Interviewer: The starting design is a nanobody against a bacterial thioredoxin-like fold domain-containing protein.

The target: MLKQITLAASMVLAGAQMALAEMQLVMVEQPGCAYCAAWNDEIAPAYPNTAEGRFAPLVRADLHIGPPKGVEYARRVNFTPTFILIDNGAEVARIEGYPGEDFFWPIFAKLLQDHSGFEPVGN

The nanobody: QLQLVESGGGLVQAGGSMRLSCAASRNVGGFIMGWHRQAPGKQRELVAKIYFSYTTYADSVKGRFTISRDNTKNTVYLQMNSLKVEDTAVYYCAAEFVEVPLEYWGQGTQVTVSS

Structure prediction before any mutation:
């Protein structure tokens, strides 16, 4: 009985350490932002249906209103769009600006791989 | 201010090779650097772009052209192999910011491919 309680406590501790981090991609935007409009036209329609977009759901933020509730940026946002990768409410990385559709996807996929357990093969 | 100066153009026979250079007046490591071309009577078209280690190419040049850069020299290159007469154009270097919609263009260099 004591040995099984000890094993259960160890499994609970391991389960607590395995609590899933909520990844989000915050897009900081503002009215009249040409590169924001380009991203919304080129990337946004497909984003929720990609492995990347399912792994890190999009949250939109206004530059002048500030961070969404429960989110902290590591530093001031100076450009729109700015894409902020959030792990449990805290910034872990960002992409400042928009390099176009051809470059956004490989850069974002690498950002996810570098800062999370993201794997493009169906995890 | 960013200035871009292309060089390396000239006359080349079909099937030949040529390397274009684009010298930047300052560090361009954070820019999207690209080559565009404009043939007589046609609109300017994208040839290749490079951003950090990532590259893209127009379908018409894939497998024949290679864009590269040397950040220590602030220089971007276009290696053009297996040249065709339809590659005849003025080739322009461009630099694009990713944070704001601002771009810079060179004056262009003529490439003429003879049969």

How does it sit?

Designer: Every structure and outcome here is computed, with no binding measured. Numbering is sequential along each chain, not by an antibody scheme. Binder I32 in CDR1 and K49, Y51, Y54 and T56 in CDR2 gather around target P99 and the helix bearing F103. CDR3 meets target Y35, F79, Y98 and P99.

Interviewer: Binder P101 rests against target Y35. Is binding enhanced by the P101W variant?

Designer: No, predicted binding is greatly diminished. No reliable pose emerges, perhaps because tryptophan is too bulky or the loop needs proline's rigidity.

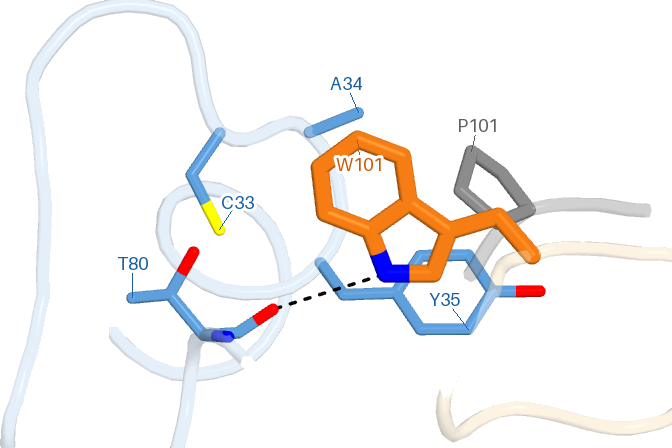
P101W, with the old side chain gray, the new one orange, and target C33, A34, Y35 and T80 blue. Each close-up shows one of several predicted models, with close polar atoms joined by dashes; the text counts only contacts that most of the models share.

Interviewer: Binder Y54 lies across target F103, P106 and I107. Is Y54M likely to strengthen binding?

Designer: No, it is predicted to weaken it sharply. The binder's placement becomes uncertain, suggesting that a flexible chain cannot replace a flat ring on this helix.

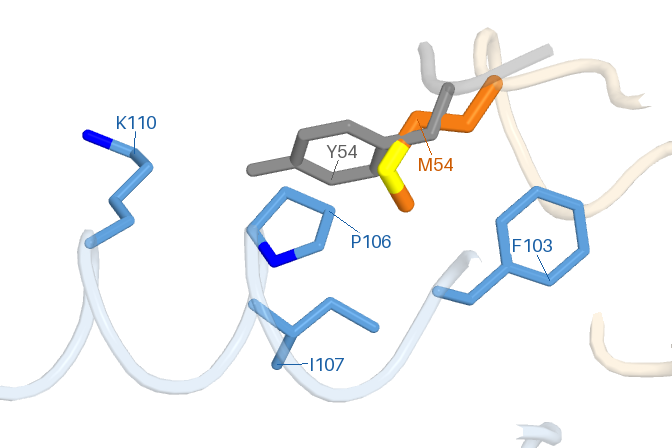
Y54M with target F103, P106, I107 and K110.

Interviewer: Binder E99 leans on target F79. Does E99K strengthen binding?

Designer: Yes, modelled binding gets stronger, so this becomes the template for further changes. The lysine keeps that contact and forms a salt bridge with target E96, probably turning charge repulsion into attraction.

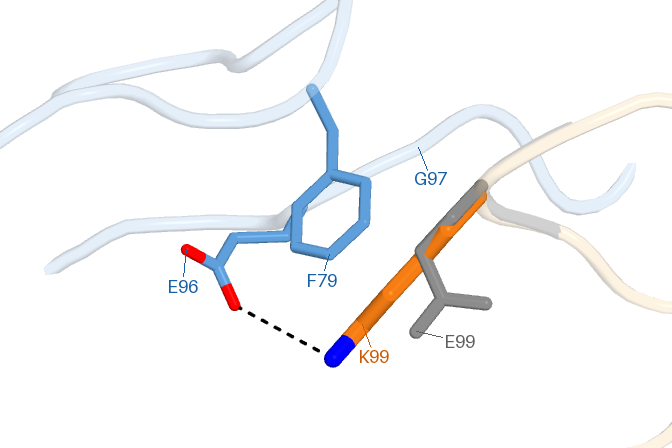
E99K with target F79, E96 and G97.

Interviewer: Binder T56 touches target D102 and F103. Is binding enhanced by T56K?

Designer: Yes, predicted binding is enhanced, and the change joins the template. Lysine retains both contacts and adds a salt bridge to target D102, which plausibly explains the gain.

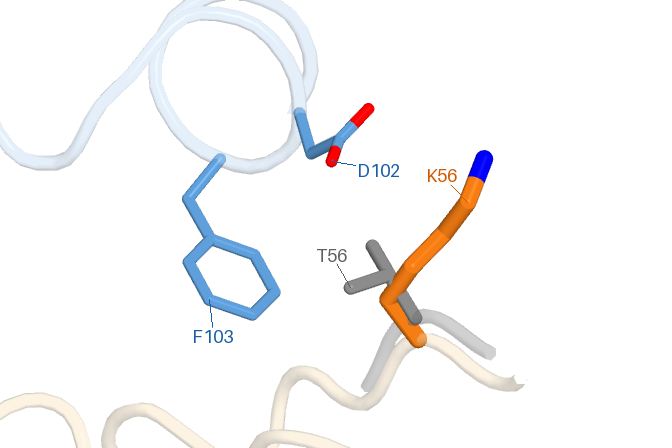
T56K with target D102 and F103.

Interviewer: Binder I32 contacts target P99 and F103, binder F97 hydrogen-bonds through its backbone to target Y35, and binder F52 and S53 have no stable contacts. Are I32V, F52L, S53E and F97Y together likely to strengthen binding?

Designer: Yes, the prediction is stronger binding, and the template takes all four. Binder V32 and Y97 keep the old contacts, E53 has no steady partner, and L52 grazes target I107. These contacts don't explain the gain, and no single change can take credit.

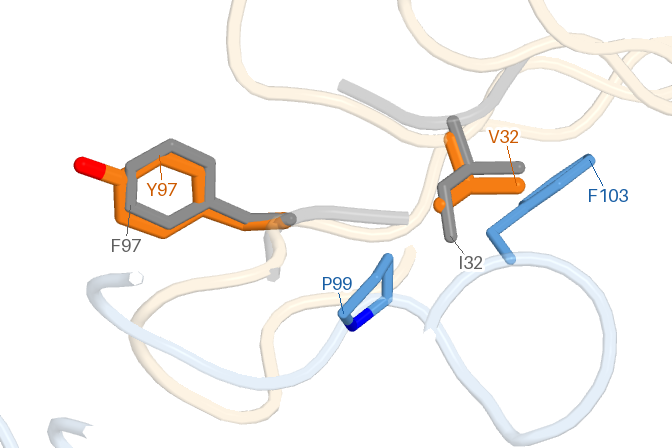
I32V and F97Y with target P99 and F103.

Interviewer: Binder I50 only brushes target F103. Does I50F strengthen binding?

Designer: No, computed binding stays about the same, so the template stands. Phenylalanine makes equally faint contact, suggesting a peripheral position.

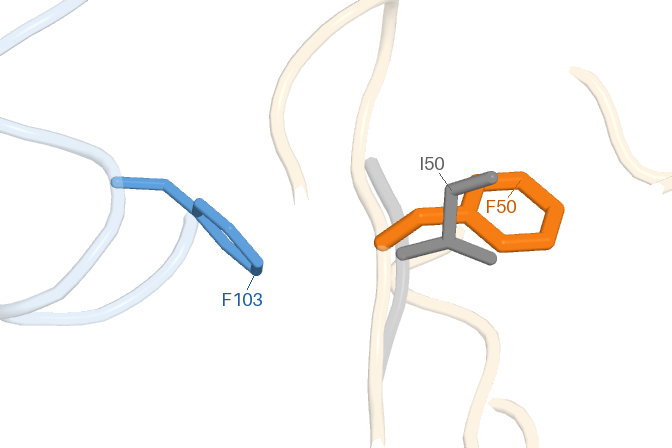
I50F with target F103.

Interviewer: Is binding enhanced by combining Y54F, E96D, Y97F and V100E?

Designer: Beforehand, binder Y54 covers the target helix, while binder E96 and the backbones of Y97 and V100 hydrogen-bond to target Y35. Predicted binding is essentially unaltered, and the template stays. Binder D96 loses its bond, but both backbone bonds survive. Binder F54 keeps the helix contacts and, along with E53, reaches target K110, while binder L52 settles against target I107. Gains and losses may cancel.

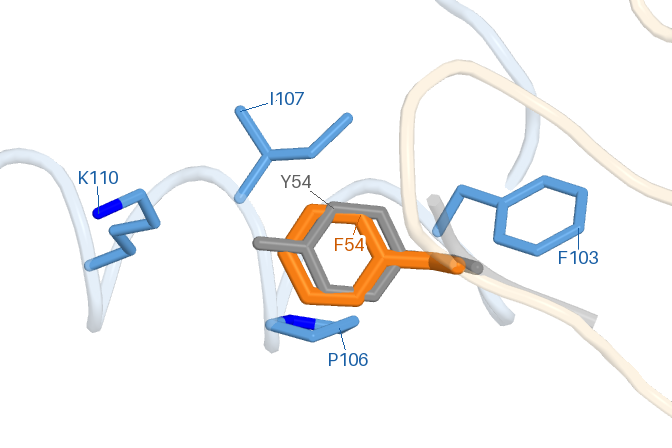
Y54F with target F103, P106, I107 and K110.

Interviewer: Are K49N, Y97L, V98Y and K99V together likely to strengthen binding?

Designer: In the template, K49 and K99 form salt bridges with target D102 and E96 respectively, and the backbones of binder Y97 and V98 bond to target Y35 and Y98. The variant is expected to bind far more weakly, and it finds no dependable pose. Losing both bridges may contribute, but the four changes can't be separated.

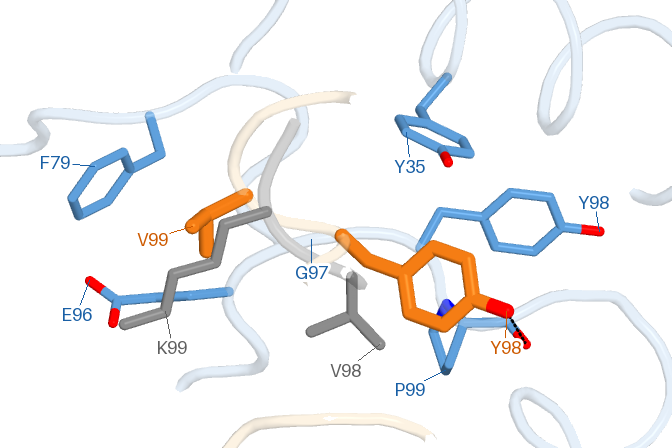
V98Y and K99V with target Y35, F79, E96, G97, Y98 and P99.

Interviewer: Binder Y51 nestles against target P99, F103 and I107. Does Y51N strengthen binding?

Designer: No, modelled binding gets much weaker. Asparagine reaches only target F103, and although binder L52 picks up target I107, the small polar side chain probably leaves this hydrophobic patch poorly covered.

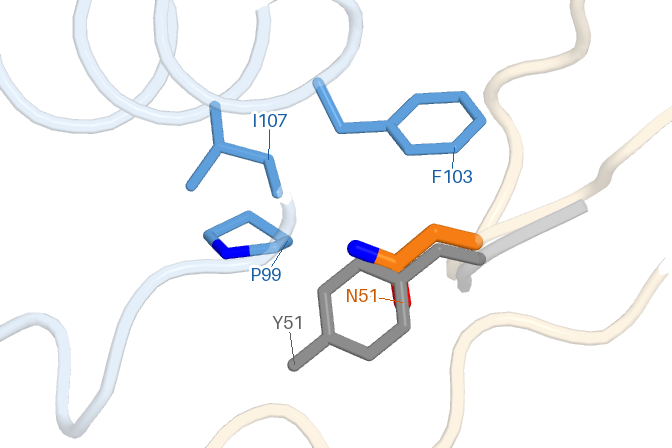
Y51N with target P99, F103 and I107.

Interviewer: Is binding enhanced by the T55I, V98Y, K99N and V100F variant?

Designer: Binder T55 skims target F103, and the other three hold the bonds to target Y98, E96 and Y35, in that order. With the changes, predicted binding is greatly diminished. The isoleucine still skims, and the new tyrosine lies against target G97, Y98 and P99, but both backbone hydrogen bonds and the salt bridge vanish. Disruption of CDR3 seems the likely cause.

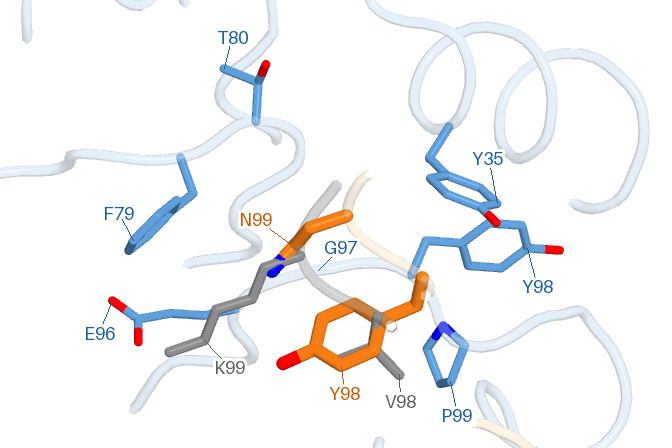
V98Y and K99N with target Y35, F79, T80, E96, G97, Y98 and P99.

Interviewer: Binder K49 and Y51 both contact target F103, while binder E96 and P101 engage target Y35. Are K49R, Y51R, E96F and P101L likely to strengthen binding?

Designer: No, they are predicted to weaken it severely. There is no trustworthy pose to inspect, though disturbing both loops at once may be too much.

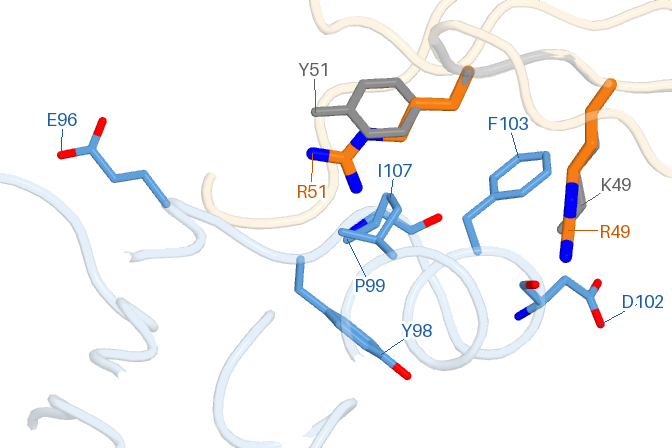
Y51R and K49R overlaid on the template's pose, with target E96, Y98, P99, D102, F103 and I107.

Interviewer: Back to binder P101, against target Y35. Does P101I strengthen binding?

Designer: No, computed binding gets weaker. Isoleucine touches target A34 as well as Y35, and binder L52 meets target I107, so contacts don't explain the loss. Proline's hold on the loop's shape may matter more.

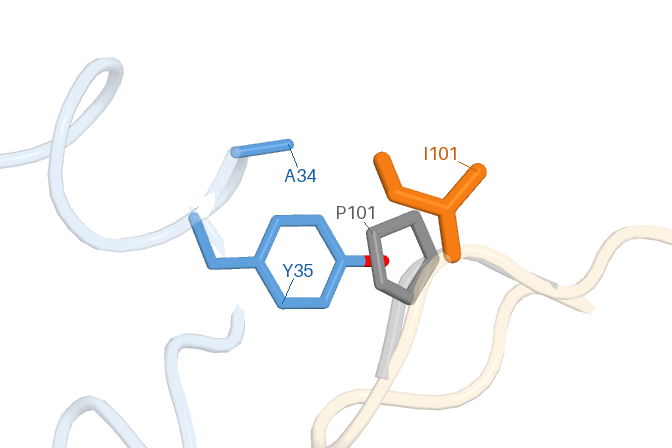
P101I with target A34 and Y35.

Interviewer: Is binding enhanced by combining Y54P, T55N, E96D and L102Q?

Designer: Binder Y54 and, faintly, T55 touch the helix around target F103, while binder E96 and, faintly, L102 meet target Y35. Predicted binding is greatly diminished. The proline keeps only target P106, and binder N55 and D96 lose contact. Binder Q102 stays marginal, and L52 gains target I107. Losing the aromatic ring is a plausible cause, though it isn't isolated here.

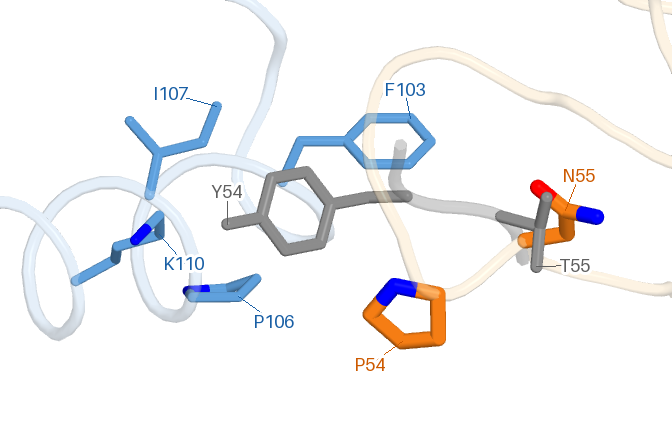
Y54P and T55N with target F103, P106, I107 and K110.

Interviewer: Binder Y51 spans target P99, F103 and I107. Is Y51W likely to strengthen binding?

Designer: No, much weaker binding is expected. Tryptophan keeps the first two contacts but loses target I107. Since asparagine also fares badly, the site seems to need tyrosine's particular size and shape.

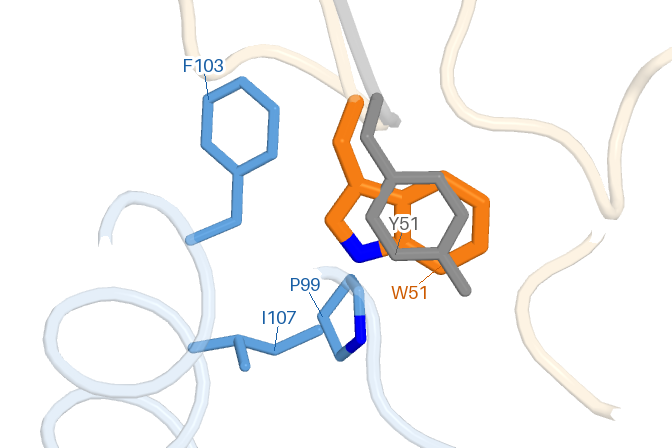
Y51W with target P99, F103 and I107.

Interviewer: The backbone of binder V100 hydrogen-bonds to target Y35. Does V100P strengthen binding?

Designer: No, modelled binding gets far weaker, and the position loses steady contact. Proline restricts the backbone and lacks an amide hydrogen, either of which could break a bond that glutamate preserves.

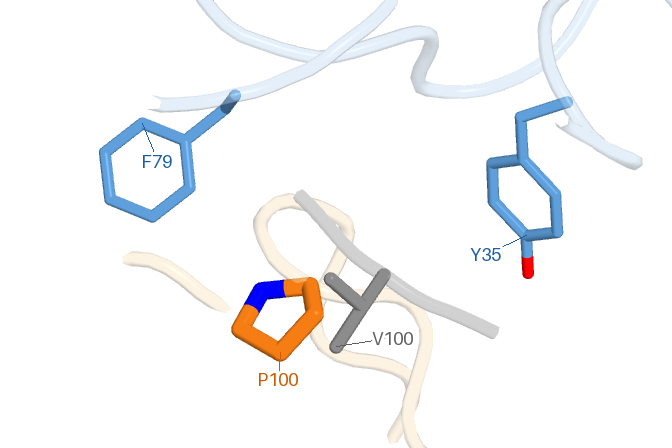
V100P with target Y35 and F79.

Interviewer: Binder T55 hardly reaches target F103. Is binding enhanced by T55W?

Designer: No, predicted binding is essentially unaltered, so the template keeps threonine. Tryptophan's contact is just as slight, and binder K56 slips off target F103. Position 55 probably lies outside the core of the interface.

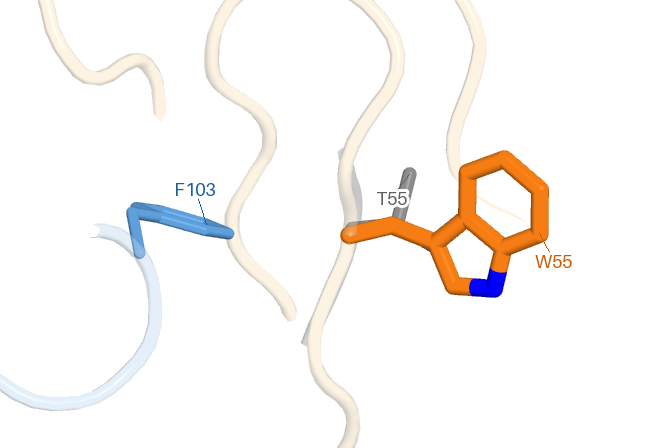
T55W with target F103.

Interviewer: Binder Y54 covers target F103, P106 and I107. Is Y54F alone likely to strengthen binding?

Designer: No, it is predicted to be neutral, and the template stands. Phenylalanine holds all three contacts, while binder L52 and E53 gain target I107 and K110 respectively. The ring appears to matter more than the hydroxyl.

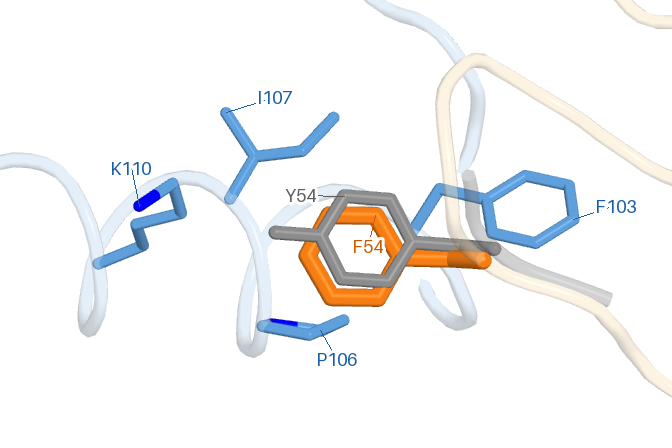
Y54F with target F103, P106, I107 and K110.

Interviewer: Which design comes out best overall?

Designer: The template carrying I32V, F52L, S53E, T56K, F97Y and E99K. Its interface is confidently modelled, and its predicted binding is far better than the starting design's.

Its sequence: QLQLVESGGGLVQAGGSMRLSCAASRNVGGFVMGWHRQAPGKQRELVAKIYLEYTKYADSVKGRFTISRDNTKNTVYLQMNSLKVEDTAVYYCAAEYVKVPLEYWGQGTQVTVSS

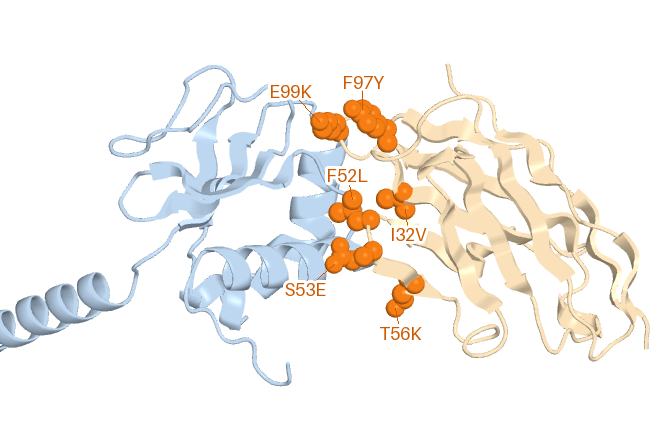
The final complex, with the target pale blue, the binder pale orange, and side chains that differ from the start as orange spheres.

Interviewer: What does this target want from a binder?

Designer: The predictions favor a fitted hydrophobic center with positive charges alongside. Over target P99, F103, P106 and I107, that means tyrosine at binder position 51 and tyrosine or phenylalanine at 54, supported by an aliphatic residue at 32. Binder lysines at 49 and 56 pair with target D102, and one at 99 pairs with target E96.

They also favor preserving CDR3's shape, with binder V98 bonded backbone to backbone with target Y98, and binder E96, Y97, V100 and P101 arranged around target Y35. Binder positions 50 and 55 accept larger rings without benefit. The changes to avoid in the binder are shrinking or enlarging Y51, removing the aromatic ring at 54, putting proline at 100 and replacing the proline at 101.